Target, a KTSC domain-containing protein from Bacteroidota: MPSSVVLRINYHLELKALTVTFISGEIYLYENVPEKIYKEFKASVSKGNYLNRKIKKCYRAKKVL

Starting binder, a nanobody: QVQLVESGGGSAQPGGSLRLSCAVSGSGLRPLEVGWFRQAPGKQRELVARINTEYNETNYADSVKGRFTISRDNGWNTVYLQSNSLKPEDSAVYYCNVFGYNRRIRRLSTYWGQGTQVTVSS

Computed backbone of the complex, before any changes:
Amino acid sequence: MPSSVVLRINYHLELKALTVTFISGEIYLYENVPEKIYKEFKASVSKGNYLNRKIKKCYRAKKVL
Amino acid sequence: QVQLVESGGGSAQPGGSLRLSCAVSGSGLRPLEVGWFRQAPGKQRELVARINTEYNETNYADSVKGRFTISRDNGWNTVYLQSNSLKPEDSAVYYCNVFGYNRRIRRLSTYWGQGTQVTVSS
Repeated sequence: MPSSVVLRINYHLELKALTVTFISGEIYLYENVPEKIYKEFKASVSKGNYLNRKIKKCYRAKKVL
Repeated sequence: QVQLVESGGGSAQPGGSLRLSCAVSGSGLRPLEVGWFRQAPGKQRELVARINTEYNETNYADSVKGRFTISRDNGWNTVYLQSNSLKPEDSAVYYCNVFGYNRRIRRLSTYWGQGTQVTVSS
């Protein structure tokens, strides 16, 4: 579980790259994320729950900020 | 080449104001998260203020809420931090930061300025 609450998410289709921005100021980059997964994440009721159950399990994170 | 150049730092009295500017140069950069961080001696760098370019949402550290305002021009070529009601604990080096898409290298990247000193006398 991240140390802070998810503030927003962004997706770059050309790169298949998902970024997750936290209230703490941190930004994590997830590469090789299909657009379908981004759309499910964006539509989820709890961004924190979806991140922990799906994104972190399936995709490698890179802290970029 | 993406460059961030801060200006507007200097000395202020308690209760005073400073307006920090960050000139963003380099063709092909599409900013996504733009903000200001600061670092006082012996402390970790901390987020001060940030604005998301897609949603135009702003976020502030609790310590500066109501006193500092982040803004920018329409083209994101200049980002500002209006720093009012300054306190000695606001003394730090202030850094401009941009996270964005660099079209020339086709990557999401983070860029930092060199920093500008803000000193509020006690």

The site lies mainly on the target's strands, where charged R8 is accompanied by T19, T21 and the hydrophobic L7, I27, V64 and L65. The nanobody's CDR1 and CDR2 gather around R8, its CDR3 lies against target H12, L15, T19, I27 and V64, and its framework meets G25 and L65. Residues are numbered sequentially along each chain, without an antibody numbering scheme.

All structures and binding outcomes here are computed, not measured. Each mutant is made from and compared with the parent sequence, the best design up to that point.

## Mutant 1: E33T

Problem: Does the E33T mutant hold on to the target more tightly?

Solution: Seemingly not; its predicted grip loosens. In CDR1, E33 forms a salt bridge with target R8 and rests against I27. The shorter, neutral threonine does neither, and hydrogen-bonds to target E31 in a different pose. Glutamate's reach or charge probably helps position the binder.

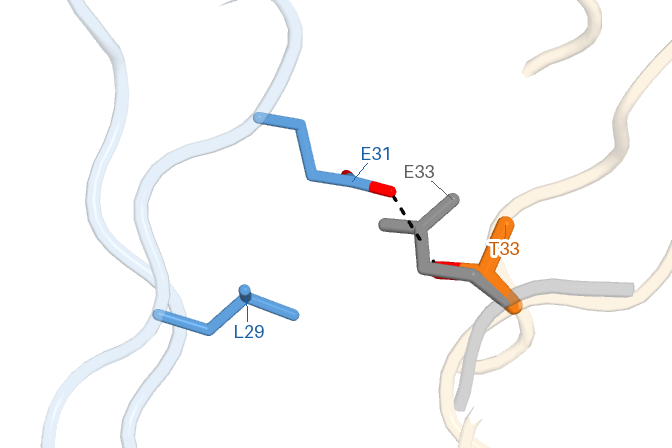
E33T near target L29 and E31, with the old binder laid onto the new pose (old side chain gray, new orange, target residues blue). Each close-up shows one of several predicted models, with close polar atoms joined by dashes; the text counts only contacts that most of the models share.

## Mutant 2: I105L

Problem: Does I105L enhance affinity over the parent sequence?

Solution: No, predicted affinity is comparable. Neither isomer makes lasting contact with the target from this CDR3 position. A hydrogen bond from binder N59 to target R8 disappears at no evident cost, and the parent sequence stands.

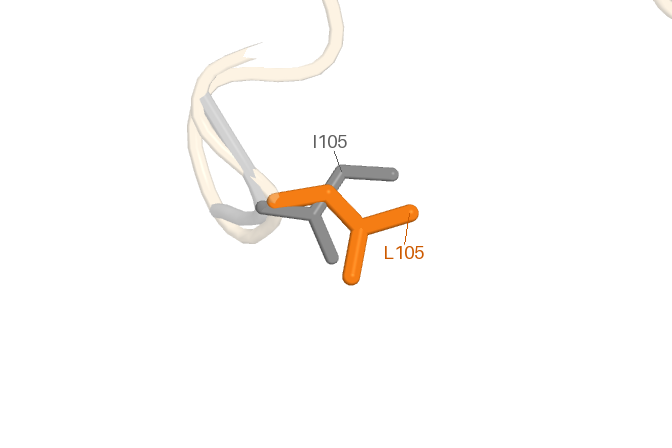
I105L, with no target residue close enough to be drawn.

## Mutant 3: R106K

Problem: Is binding impaired by R106K?

Solution: No, it is predicted to be preserved. Both positive side chains only graze target L15 from CDR3, so little seems to depend on the choice. Binder Y101 loses its contact with target H12, and R106K is not kept.

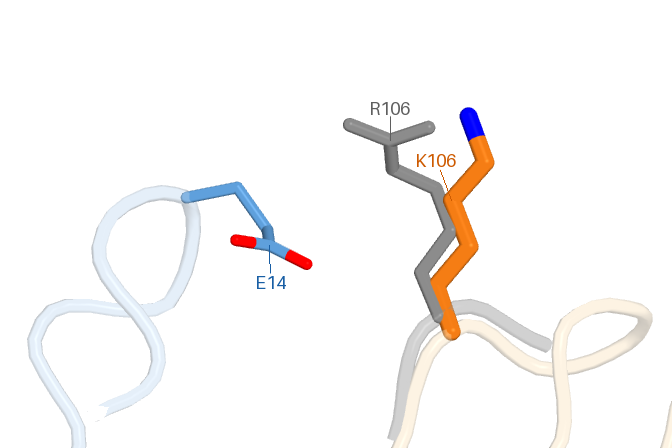
R106K beside target E14.

## Mutant 4: N52I

Problem: Compared with the parent sequence, does N52I improve binding?

Solution: No, predicted binding declines. In CDR2, N52 lies against target R8, whereas the mutant has no reliably modelled pose. Isoleucine branches close to the backbone and may fit poorly here, though there are no contacts to confirm this.

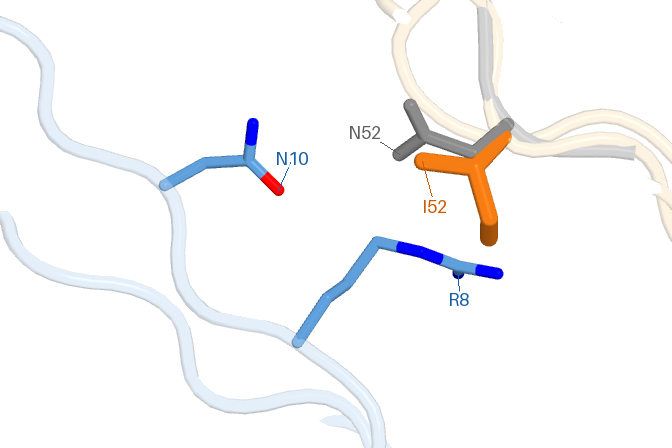
N52I laid onto the parent's pose, with target R8 and N10.

## Mutant 5: L108V

Problem: What effect does L108V have on binding?

Solution: An unfavourable one: predicted binding suffers. L108 in CDR3 nestles against target H12 and L15, and with valine the binder's placement becomes uncertain. Valine is also hydrophobic, but may be too short to reach this patch.

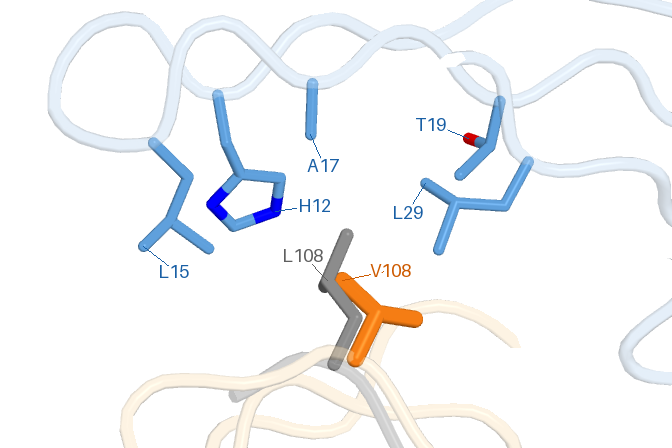
L108V laid onto the parent's pose, with target H12, L15, A17, T19 and L29.

## Mutant 6: E33R

Problem: How does E33R stack up against the parent sequence on binding?

Solution: It is predicted to fall behind. The replacement puts a positive charge where glutamate pairs with target R8, and no dependable pose emerges. Repulsion between the two arginines is a plausible cause, as is the added bulk.

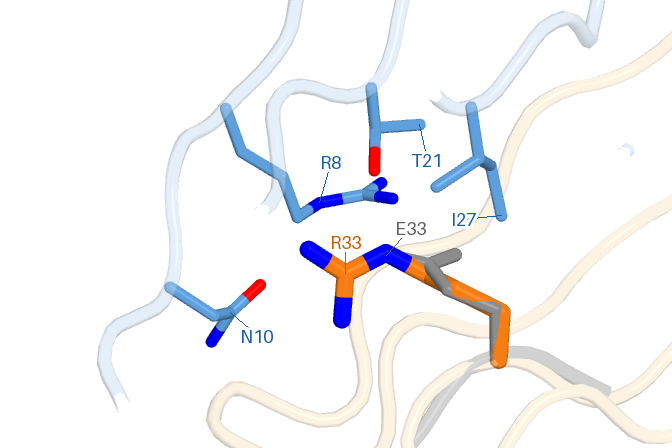
E33R laid onto the parent's pose, with target R8, N10, T21 and I27.

## Mutant 7: N52F/Y101L

Problem: Does the N52F/Y101L mutant grip the target more tightly?

Solution: Seemingly yes, according to the prediction. Where N52 meets only target R8, F52 spreads across L7, R8 and T21. A flat aromatic ring suits such a surface, as it can lie along an arginine and cover nonpolar neighbours. In CDR3, L101 merely brushes target L15, giving up the tyrosine's packing against H12 and L15.

Binder E33 trades its R8 salt bridge and I27 contact for target T21, binder E54 now pairs with R8, and binder N59 loses its hydrogen bond to R8. The gain cannot be assigned to either replacement alone, and both enter the parent sequence.

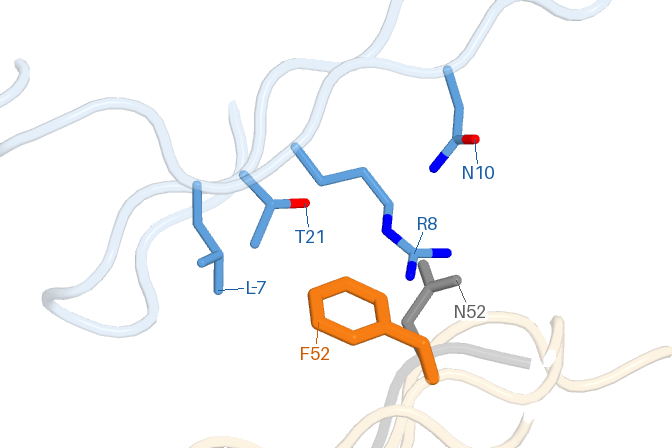
N52F with target L7, R8, N10 and T21.

## Mutant 8: L108Y

Problem: Does L108Y show enhanced affinity over the parent sequence?

Solution: No, predicted affinity is greatly diminished. Tyrosine keeps target H12 and reaches A17 and L29, but leaves L15, while framework L47 loses target S24. The large ring may push the binder out of position. Since valine also fares worse, this spot appears to suit leucine's size and shape.

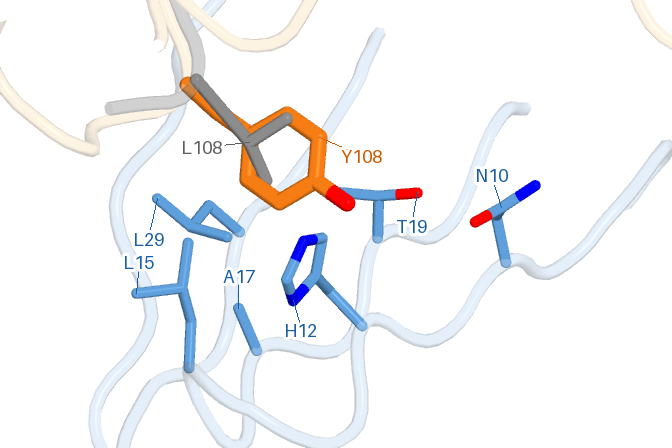
L108Y among target H12, L15, A17 and L29.

## Mutant 9: E33D

Problem: Does E33D impair binding?

Solution: Yes, severely, in the prediction. E33 now both packs against and hydrogen-bonds to target T21. Aspartate has the same charge but is one carbon shorter, and only skims T21 and I27; binder L47 also loses target S24. Negative charge seems insufficient without the length to reach a partner.

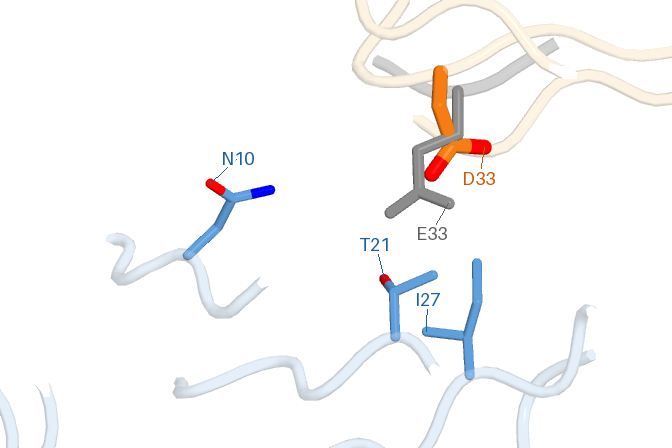
E33D with target N10, T21 and I27.

## Mutant 10: E33S/F52N

Problem: Does E33S/F52N bind better than the parent sequence?

Solution: No, binding is predicted to decline, and the pose changes. S33 has no stable partner in place of target T21, while N52 gives up the ring's contacts with L7, R8 and T21 and just grazes target E31. Both replacements remove packing around T21, so their shares of the loss cannot be separated.

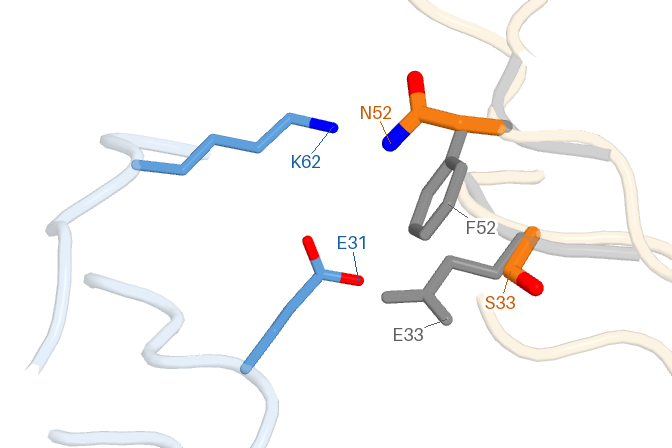
E33S/F52N with target E31 and K62, the old binder laid onto the new pose.

## Mutant 11: R107K

Problem: How would you characterise the effect of R107K on binding?

Solution: Neutral: predicted binding is essentially unaltered. R107 in CDR3 sits near the positive target K62, and lysine leaves the same like-charge pairing in place. Any repulsion presumably persists, and the parent sequence keeps its arginine.

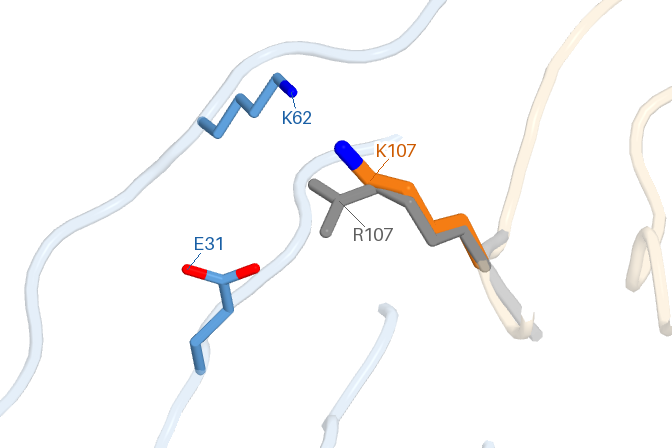
R107K near target E31 and K62.

## Mutant 12: R50Y

Problem: Where does R50Y stand against the parent sequence on binding?

Solution: Far behind it, by prediction. R50 in CDR2 hydrogen-bonds to the backbone of target F22, and the mutant cannot be placed with confidence. A stiff ring probably cannot stand in for a long, flexible hydrogen-bond donor.

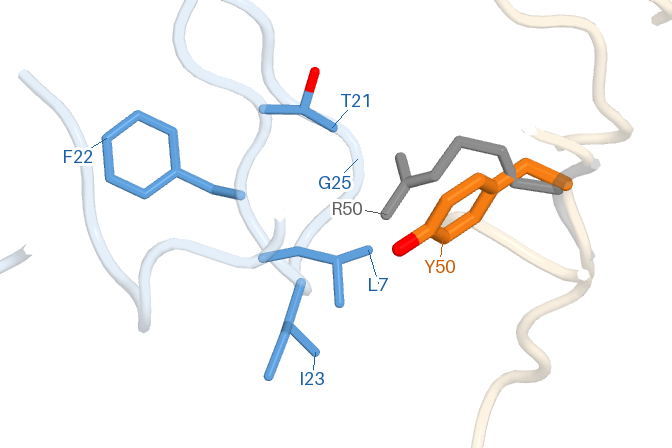
R50Y laid onto the parent's pose, with target T21, F22, I23 and G25.

## Mutant 13: N59D/F99L

Problem: Does the N59D/F99L mutant hold the target more firmly?

Solution: Seemingly not; its predicted grip loosens sharply. In the parent sequence, N59 in CDR2 touches target L7, and F99 in CDR3 covers T19, I27 and V64. The mutant lacks a trustworthy pose. Either a charge beside hydrophobic L7 or the missing ring could be responsible.

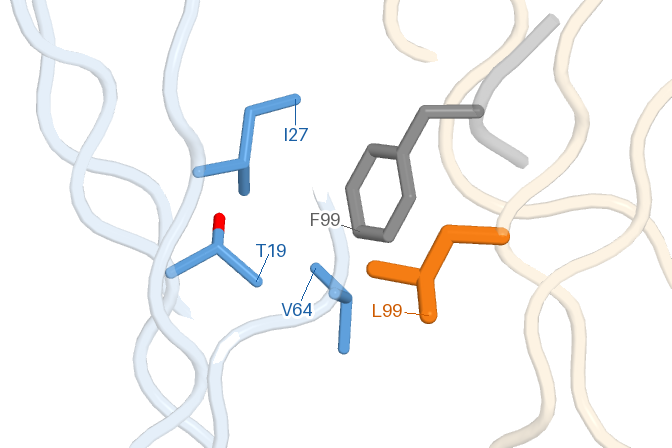
F99L with target T19, I27 and V64.

## Mutant 14: F99L

Problem: Does F99L alone enhance affinity over the parent sequence?

Solution: No, predicted affinity is much diminished, again without a reliable pose. F99L is thus enough to cause a large loss, leaving the effect of N59D unknown. Leucine probably lacks the broad face needed to span target T19, I27 and V64.

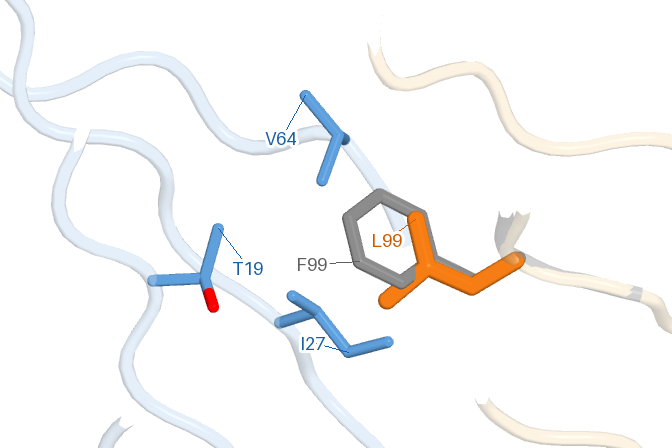
F99L laid onto the parent's pose, with target T19, I27 and V64.

## Mutant 15: F99Y

Problem: Is binding impaired by F99Y?

Solution: Not at all; it is predicted to be enhanced. Tyrosine retains the ring's contacts with target T19, I27 and V64 and adds a hydrogen bond to T19. Binder R50 also gains packing with target T21, and binder L108 with L29. A ring with a polar tip seems well matched to this partly polar patch, and F99Y joins the parent sequence.

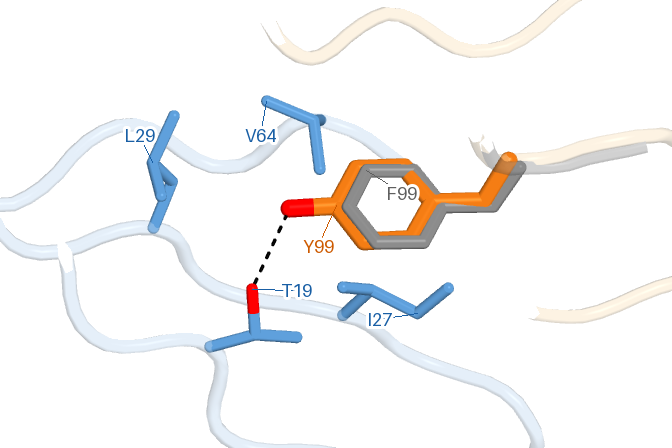
F99Y with target T19, I27, L29 and V64.

## Mutant 16: Y55F

Problem: Compared with the parent sequence, is binding improved by Y55F?

Solution: No, predicted binding is on a par. With or without the hydroxyl, this CDR2 ring makes only glancing contact with target R8. The hydroxyl appears to add little, and the parent sequence is unchanged.

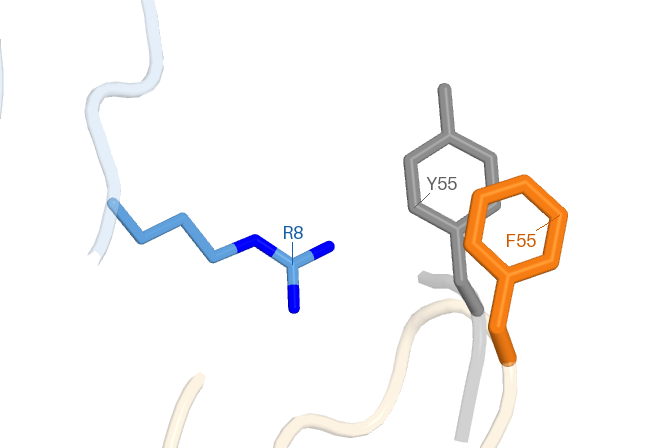
Y55F beside target R8.

## Mutant 17: Y55D

Problem: What does Y55D do to binding?

Solution: Its effect is favourable: predicted binding improves. Aspartate turns the tyrosine's slight contact with target R8 into a salt bridge, alongside those from binder E54 and E57. Opposite charge appears to serve better here than either ring, and the replacement is kept.

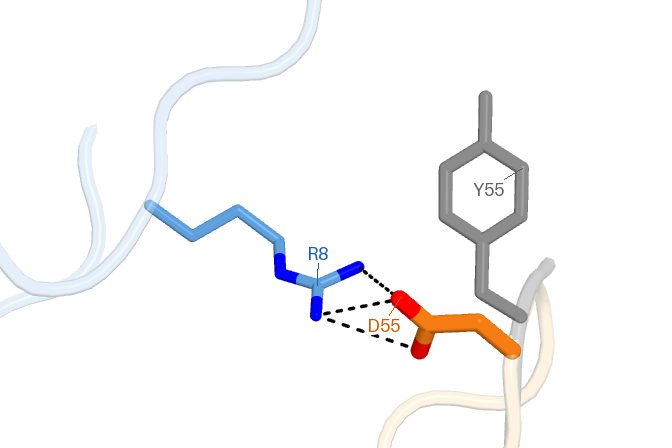
Y55D beside target R8.

## What the target wants

The best design overall carries N52F/Y55D/F99Y/Y101L. It has a confidently modelled interface and is predicted to bind far better than the starting nanobody.

Final sequence: QVQLVESGGGSAQPGGSLRLSCAVSGSGLRPLEVGWFRQAPGKQRELVARIFTEDNETNYADSVKGRFTISRDNGWNTVYLQSNSLKPEDSAVYYCNVYGLNRRIRRLSTYWGQGTQVTVSS

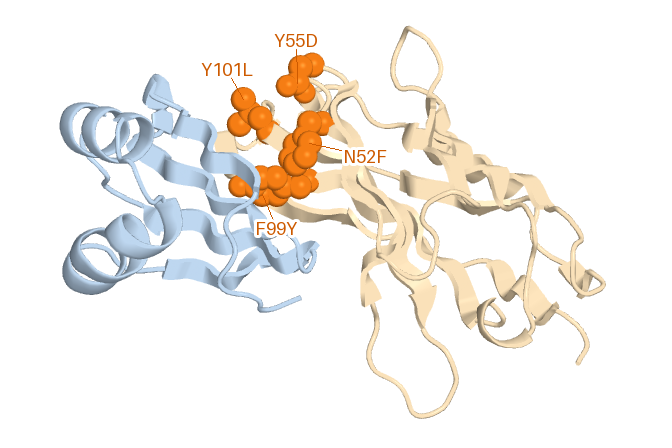
The final complex, with the target pale blue, the binder pale orange and side chains that differ from the start as orange spheres.

Around target R8, the predictions favour acidic side chains, supplied by binder E54, D55 and E57. F52 covers target L7, R8 and T21, although its benefit is seen only together with Y101L. Binder position 33 does best with glutamate, long enough to hydrogen-bond to T21, and position 50 with arginine, which bonds to the target backbone (at G25 in the final design).

In CDR3, they favour an aromatic ring at 99 over target T19, I27 and V64, preferably tyrosine, and leucine at 108 against H12, L15 and L29. Binder F37, N97 and W112 surround target L65, and T110 bonds to the backbone of V64, but these positions are untested. Conservative replacements at binder positions 105 to 107 make little predicted difference.

The changes to avoid, on these predictions, are shortening E33 or reversing its charge, putting tyrosine at 50 or isoleucine at 52, removing the ring at 99, and exchanging L108 for the smaller valine or the bulkier tyrosine.